# Nanobody variants against the bacterial UPF0102 protein E6J66_14505

Target, UPF0102 protein E6J66_14505: MCSSPAVSTRMRFGALGEEAAADLLRSGGYRIVARNHRCPRGEIDLIAEKGELLVFVEVRTRATGAFGGPEETVNQRKQRRVIAAARDYLAQRRGPAKAARFDVIAVVDGPQGPALTHFENAFDAGP

Starting nanobody, numbered sequentially rather than by an antibody scheme: QLQLQESGPGLVKPSETLSLTCTVSGGSVITHGSYWGWIRQPPGKGLEWIGHIFSSGRAFYEPSLENRVTISVDTSKNQFSLKLSSVTAADTAVYYCARRPMVSDSIHRGQGTLVTVSS

Backbone model:
């Protein structure tokens, strides 16, 4: 058995997961302003805005049936990398200040394509 | 209400191209926040994802099928389509076109059409 719907998740997650997450954000009225923003200390999968809100989004694969709060699905090391990249983005950004929010979009693979869950305010930047 | 209907030949010869069309009514094809695509169920097996197309026009395919599959959209006819080239008996299945909200496991699919690959 060389392939099954569940086994092919890695290839599809990279490109498919991010594109699905971007499309989900657009359906919620967000505009995607950057993708794959990187700096020496971290990276962010998607950056979106809606009104006075700027949202930094991490896209992650979750195991089927996993439980826990949004903070429990992104470990502290990964949170620090996302926060660092967000601070780098904000330092380069021009224009009026916007409120910042950190979200997680979980992607779970399935036989009819990935299912997404959007966790708003999944973690904060801390002190 | 949104309805999806598959159409196309039910019998395809080996090595030829399977071609199906999904006609969408009661709504617009390819809206944000949903997957629009094709799944199939071979005899005695579970559902298999073939691919999706998004509102941007980008398509993503099951890696094992990527070389043989094309999904395309005709917004003027409110349709999207499947072409699967170089078919074999392993491609015999009931084919469904489908729309699924990304945040739900609820699927809205057509009735399905059996495609048999046979001499």
């Amino acid at each position: 058995m060389c392939s099954s719907p569940a086994v092919s998740t890695r290839m599809r997650f990279g490109a498919l997961g991010e594109e699905a997450a971007a499309d989900l954000l657009r359906s919620g009225g967000y505009r995607i302003v950057a993708r794959n923003h990187r700096c020496p200390r971290g990276e962010i999968d998607l950056i979106a805005e809606k009104g006075e809100l700027l949202v930094f989004v991490e896209v992650r694969t979750r195991a089927t049936g996993a439980f826990g709060g949004p903070e429990e699905t992104v470990n502290q090391r990964k949170q620090r990398r996302v926060i660092a990249a967000a601070r780098d983005y904000l330092a380069q950004r021009r224009g009026p200040a916007k409120a910042a929010r950190f979200d997680v979009i979980a992607v779970v693979d399935g036989p009819q394509g990935p299912a997404l869950t959007h966790f708003e305010n999944a973690f904060d930047a801390g002190p | 209400q949104l309805q999806l209907q598959e159409s196309g030949p039910g019998l395809v010869k080996p090595s030829e191209t399977l071609s199906l069309t999904c006609t969408v009514s009661g709504g617009s094809v390819i809206t944000h926040g949903s997957y629009w695509g094709w799944i199939r169920q071979p005899p005695g097996k579970g559902l298999e994802w073939i691919g999706h197309i998004f509102s941007s026009g980008r398509a993503f395919y099951e890696p094992s099928l990527e070389n043989r599959v094309t999904i395309s959209v005709d917004t003027s006819k409110n349709q999207f389509s499947l072409k699967l080239s170089s078919v074999t008996a392993a491609d015999t299945a009931v084919y469904y076109c489908a729309r699924r909200p990304m945040v739900s496991d609820s699927i809205h699919r057509g009735q399905g059409t059996l495609v048999t690959v046979s001499s």

The structures described here were predicted by computer, and every outcome was calculated from the modelled interface rather than measured.

## Trial 1: H32T

Replacing H32 in the binder's CDR1 with threonine gave a large predicted loss. The histidine had hydrogen-bonded to target D23 and lain against D23, R26 and S27 along a helix. With threonine, the nanobody could not be placed reliably. The short, branched side chain probably could not cover the same stretch, and the starting sequence remained the working design.

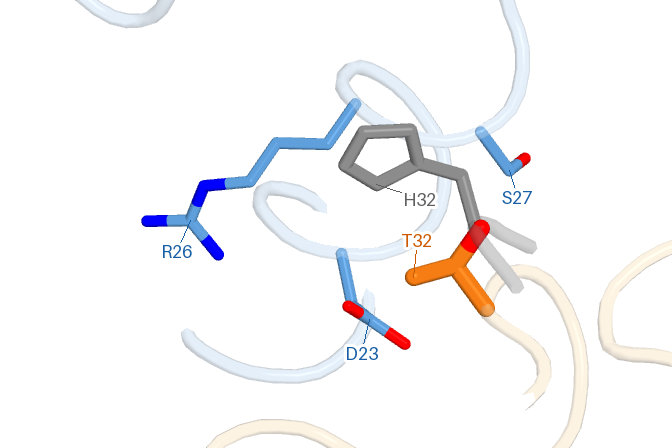
H32T beside target D23, R26 and S27, with the old side chain in gray, the new one in orange and the target's residues in blue. Throughout, dashed lines are the polar contacts of just the one model drawn; the description keeps to bonds found in a majority of the models.

## Trial 2: V103Y

V103Y, in CDR3, came out far behind in the prediction. Valine had made a compact hydrophobic contact with target L24, whereas the tyrosine variant had no dependable binding orientation. The space beside L24 may be too small for an aromatic ring.

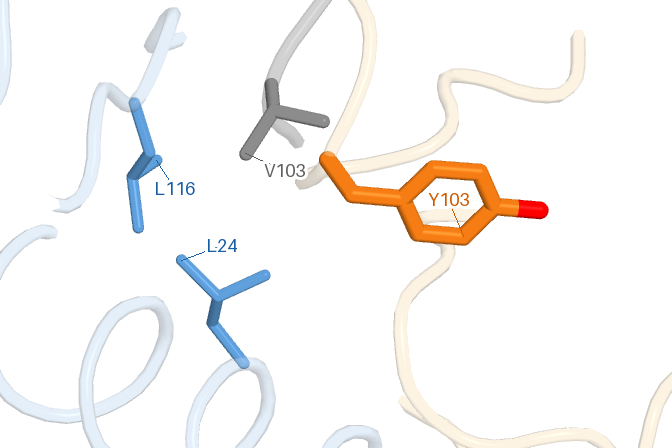
V103Y with target L24 and L116.

## Trial 3: F54Y

The predicted effect of F54Y, in CDR2, was strongly negative. Phenylalanine had rested on L16, E19 and A20 of the target helix, and the edit left the arrangement of the complex uncertain. Tyrosine differs only by a hydroxyl, which suggests that this site lacked either room for the group or a partner to compensate for burying it.

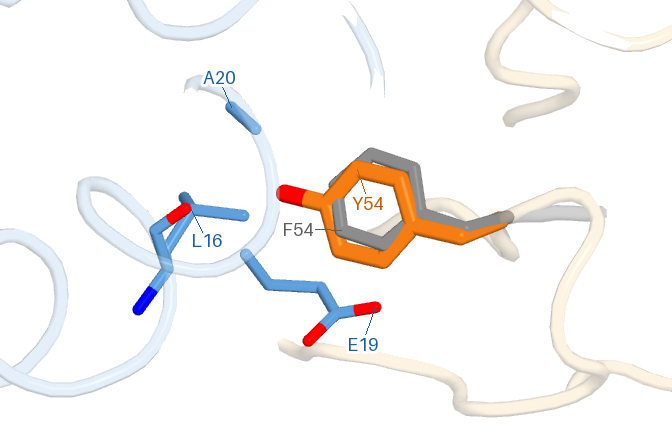
F54Y overlaid on the earlier design's pose, near target L16, E19 and A20.

## Trial 4: M102K

Lysine in place of CDR3 residue M102 was predicted to be very harmful. The methionine side chain had nestled among target A20, D23, L24 and L116, between helix and strand, while its backbone hydrogen-bonded to that of L116. The variant yielded no trustworthy pose. Lysine is similarly long and flexible, so the likely cost was putting a charge in a mostly nonpolar site, even with D23 nearby.

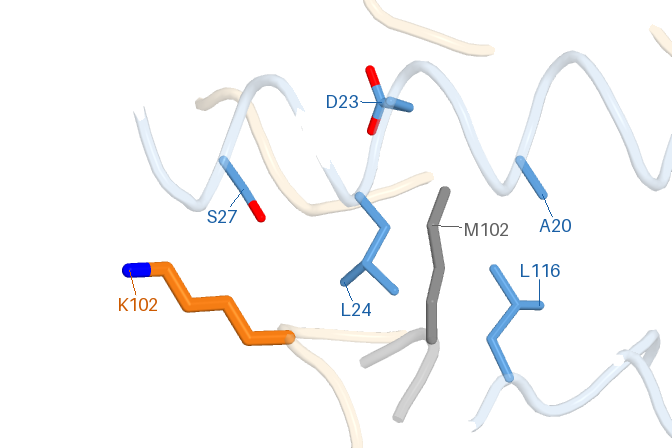
M102K superimposed on the earlier pose, among target A20, D23, L24, S27 and L116.

## Trial 5: T31F

The CDR1 edit T31F ranked far worse than the working design. T31 had made no consistent contact with the target, yet the variant's placement became unreliable. Lost contacts do not explain this, although a bulky ring might have disturbed the loop that presents binder H32 and G33 to target D23.

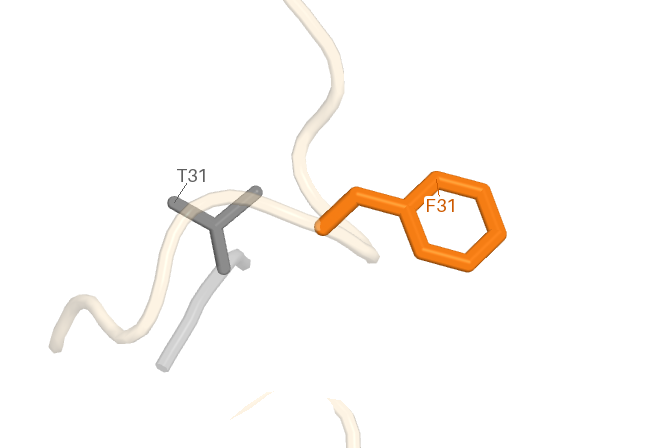
T31F laid onto the earlier pose, with no target residue close enough to draw.

## Trial 6: S34G

A large predicted loss followed S34G, also in CDR1. Serine had only grazed target D23, but with glycine no convincing complex emerged. So marginal a contact hardly accounts for the result. Glycine allows more backbone conformations and may have loosened the loop.

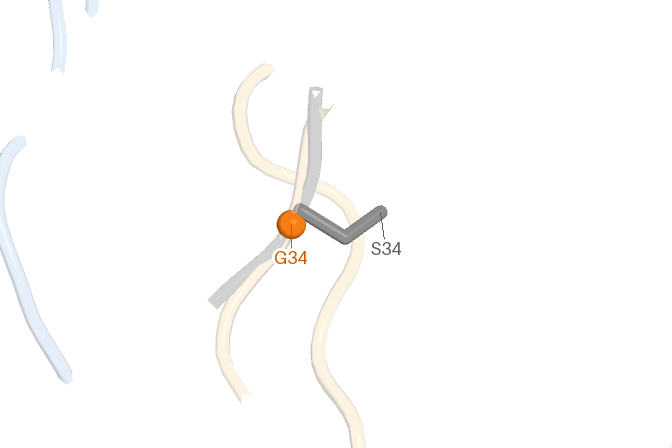
S34G, with no target residue within drawing range.

## Trial 7: S56A

S56A, in CDR2, was predicted to be harmless, ranking about level with the working design. Serine and alanine both just brushed target E19, but the nanobody shifted. Binder H52 and F60 came against target Q112, with H52 also hydrogen-bonding to its backbone. Meanwhile, binder F54 lost contact with target E19, and binder R100 lost its hydrogen bonds to the backbone of target Q112 and P114. These changes apparently offset one another, and the edit was not kept.

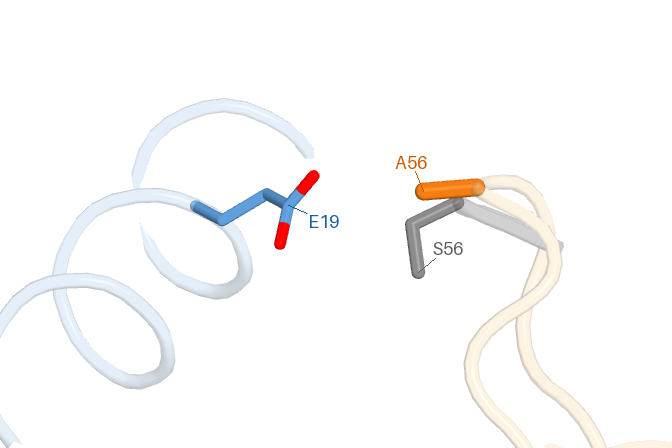
S56A near target E19, with the old binder laid onto the new pose.

## Trial 8: Y35E

Changing CDR1 residue Y35 to glutamate had a strongly negative predicted effect. Tyrosine had sat against target A20 and P114 and hydrogen-bonded to the P114 backbone. The glutamate variant could not be positioned with confidence, plausibly because a charged, well-hydrated group is a poor substitute for a ring on this nonpolar surface.

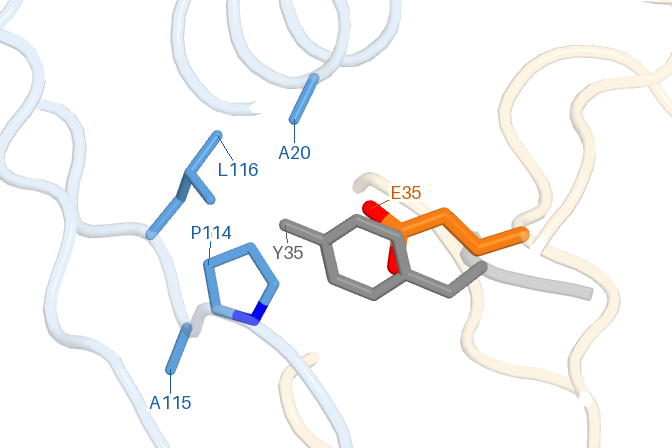
Y35E overlaid on the earlier pose, with target A20, P114, A115 and L116.

## Trial 9: R58T

R58T, in CDR2, came out ahead in the prediction and was carried into the working design. Arginine had lain against target E19, whereas threonine only skimmed target L16. The hydrogen bond from binder S55 to target D23 also disappeared. The contacts therefore do not explain the gain. One possibility is that the long, flexible arginine cost more to accommodate than its contact returned, despite the neighbouring opposite charge.

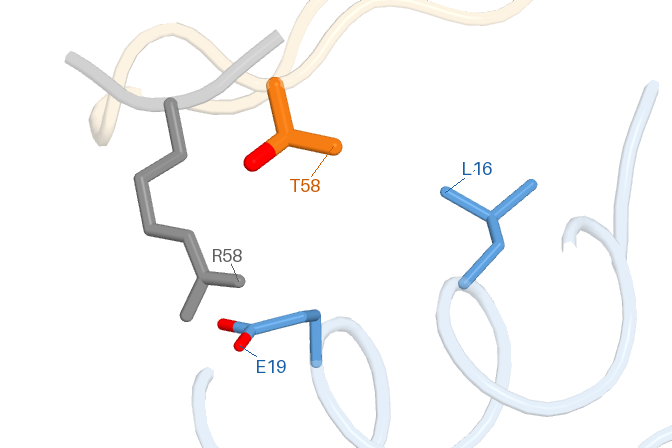
R58T beside target L16 and E19.

## Trial 10: Y35M

Methionine at CDR1 position 35 ranked worse than the new working design and was dropped. It preserved tyrosine's contact with target P114 but not the hydrogen bond to that residue's backbone. Unlike glutamate earlier, it still allowed a defined pose, consistent with a preference for nonpolar side chains here. Ring and hydroxyl were removed together, so this trial alone could not show which mattered.

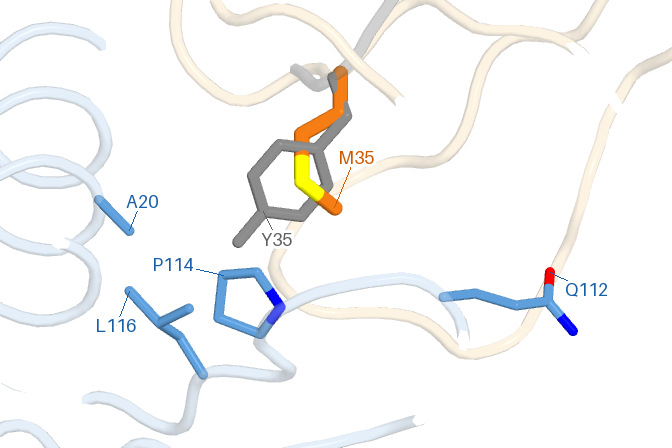
Y35M with target A20, Q112, P114 and L116.

## Trial 11: V103F

Phenylalanine at CDR3 position 103 was predicted to be very harmful. Where valine had fitted against target L24, the variant gave no reliable interface. Because tyrosine had fared similarly, the shared bulk of the ring is a likelier cause than tyrosine's hydroxyl.

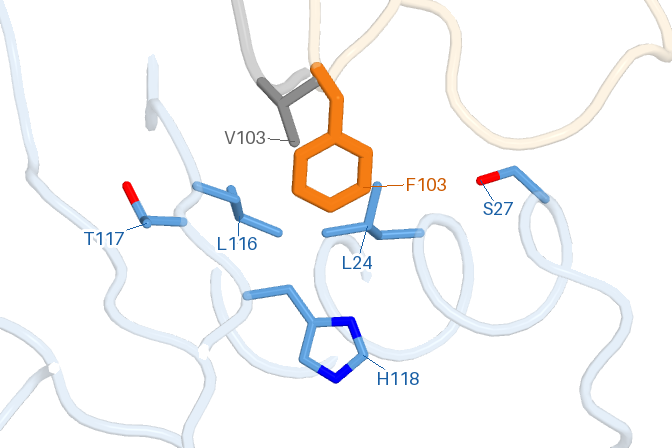
V103F superimposed on the earlier pose, near target L24, S27, L116, T117 and H118.

## Trial 12: R100E

The CDR3 charge reversal R100E fell far behind in the prediction. Arginine had hydrogen-bonded to the backbone of target Q112 and P114, where a loop runs into a strand. With glutamate, the pose was uncertain. A carboxylate cannot donate hydrogen bonds to backbone carbonyls and may be repelled by their oxygens.

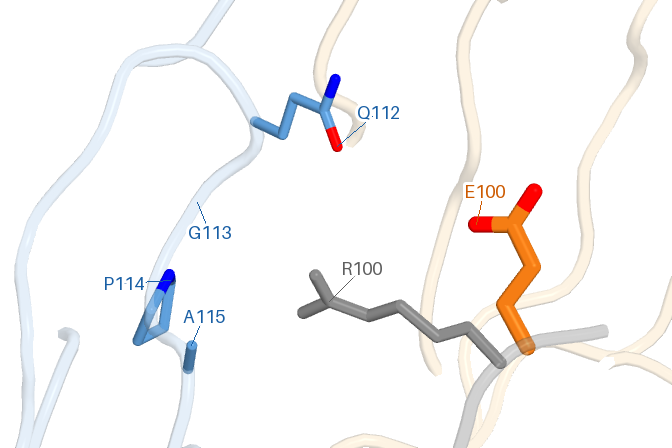
R100E alongside target Q112, G113, P114 and A115.

## Trial 13: R100T

R100T, at the same CDR3 position, brought a predicted loss, though a smaller one than R100E. Threonine had no lasting contact with the target, so the hydrogen bonds to the Q112 and P114 backbone vanished. Binder F60 also lost contact with target G113. Together, these trials suggest that arginine's reach and donor groups were useful, and that a negative charge added a further penalty. R100 was retained.

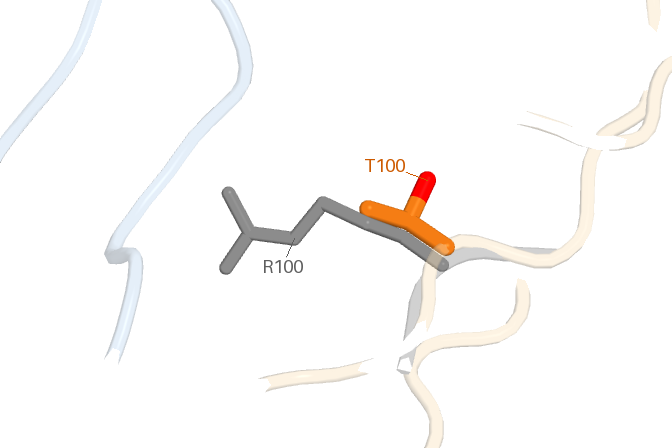
R100T with the old binder laid onto the new pose and no target residue near enough to draw.

## Trial 14: Y35F

The predicted effect of Y35F, in CDR1, was positive, and the edit joined R58T in the working design. Phenylalanine gave up the hydrogen bond to the backbone of target P114 but stayed against that residue and also reached target L116. The pose shifted: binder S55 regained its hydrogen bond to target D23, binder I107 met target Q112, and binder F60 left target G113.

Read alongside Y35M and Y35E, this suggests that the aromatic ring was the valuable part of tyrosine. Removing the hydroxyl may have let the ring, and the surrounding interface, settle more favorably.

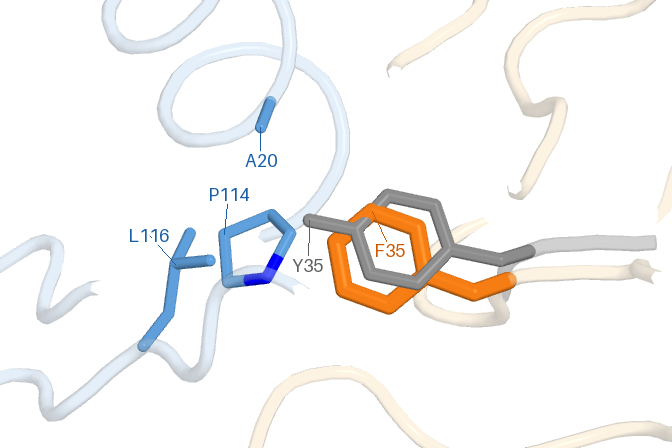
Y35F with target A20, P114 and L116.

## Trial 15: S34Y

Tyrosine in place of CDR1 residue S34 produced a predicted gain and was added to the working design. Like serine, it made only glancing contact with target D23, so the contacts leave the improvement unexplained. Given the earlier loss with glycine, a larger side chain may have helped to support the loop's shape.

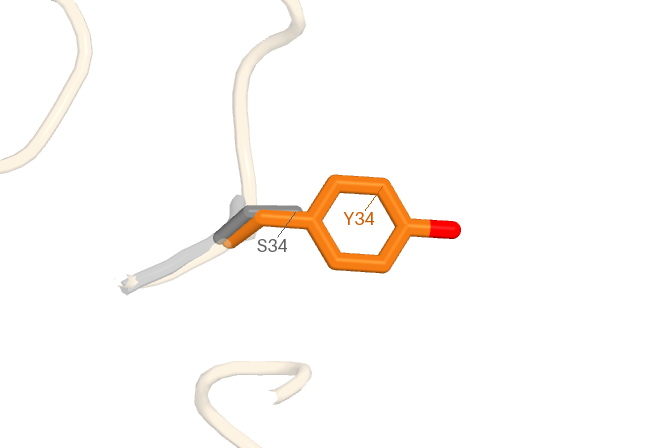
S34Y, with no target residue close enough to be shown.

## Trial 16: F54E

F54E, in CDR2, ranked far worse. In the working design the ring had covered target E19, A20 and D23, and without it no credible pose was found. Glutamate would both remove nonpolar surface and bring a negative charge toward acidic neighbours. Together with F54Y, this points to a site that favors an entirely nonpolar side chain.

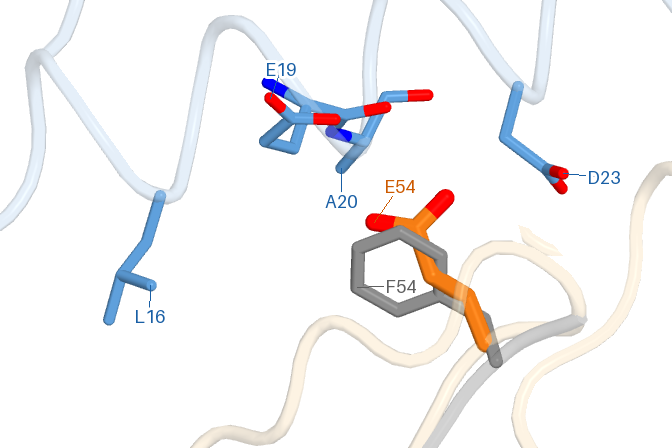
F54E overlaid on the earlier pose, beside target L16, E19, A20 and D23.

## Trial 17: H32S

Serine at CDR1 position 32 came out behind in the prediction and was not adopted. It still touched target S27 but lost histidine's hydrogen bond to D23 and its packing against D23 and R26. As with threonine, a small hydroxyl side chain seemed unable to match histidine's reach. The loss was milder than with H32T, but the working design had changed in between, so the difference cannot be assigned to the side chains alone.

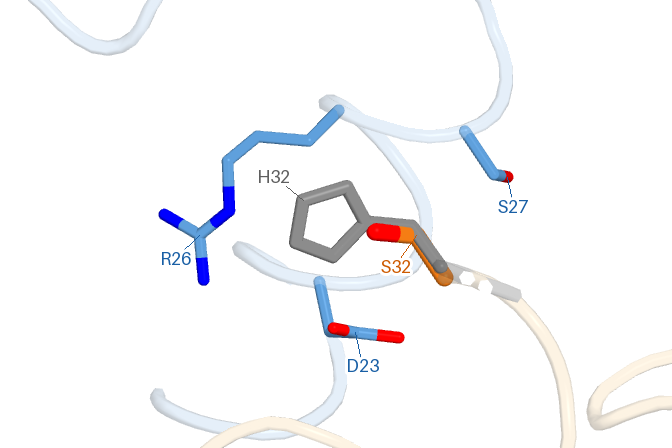
H32S with target D23, R26 and S27.

## The design with S34Y, Y35F and R58T

The best variant in the series was the working design from trial 15, carrying S34Y, Y35F and R58T. It ranked far better than the start, and its interface was predicted with confidence.

Final nanobody: QLQLQESGPGLVKPSETLSLTCTVSGGSVITHGYFWGWIRQPPGKGLEWIGHIFSSGTAFYEPSLENRVTISVDTSKNQFSLKLSSVTAADTAVYYCARRPMVSDSIHRGQGTLVTVSS

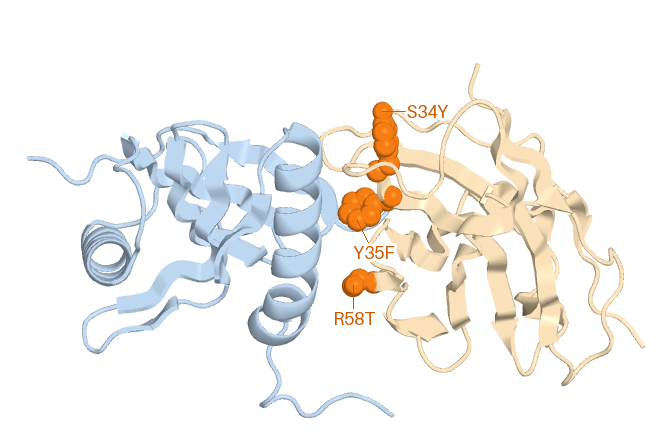
The whole final complex, with the target in pale blue, the binder in pale orange and the side chains that differ from the start as orange spheres.

## What this target wants from a binder

The predictions favor a binder that lays nonpolar side chains across the target helix around A20 and L24 and the adjacent strand at P114 and L116. Phenylalanine was preferred to tyrosine at binder positions 35 and 54. Flexible M102 bridged helix and strand while hydrogen-bonding to the strand's backbone, and compact V103 suited the space beside target L24.

Around this patch, the predictions favor hydrogen-bonding side chains with enough reach: binder H32 for target D23, and binder R100 for the backbone of target Q112 and P114. Binder G33 and S55 also hydrogen-bonded to D23, and binder W49, F60 and I107 added packing, but these positions were never varied. Binder Y34 and T58 were preferred despite making little direct contact, for reasons that remain uncertain.

The predictions disfavor glutamate at binder positions 35, 54 and 100, lysine at 102, aromatic rings at 103, methionine at 35, and short side chains at 32 and 100. They also argue against phenylalanine at 31 and glycine at 34, where the shape of CDR1 may matter more than any contact with the target.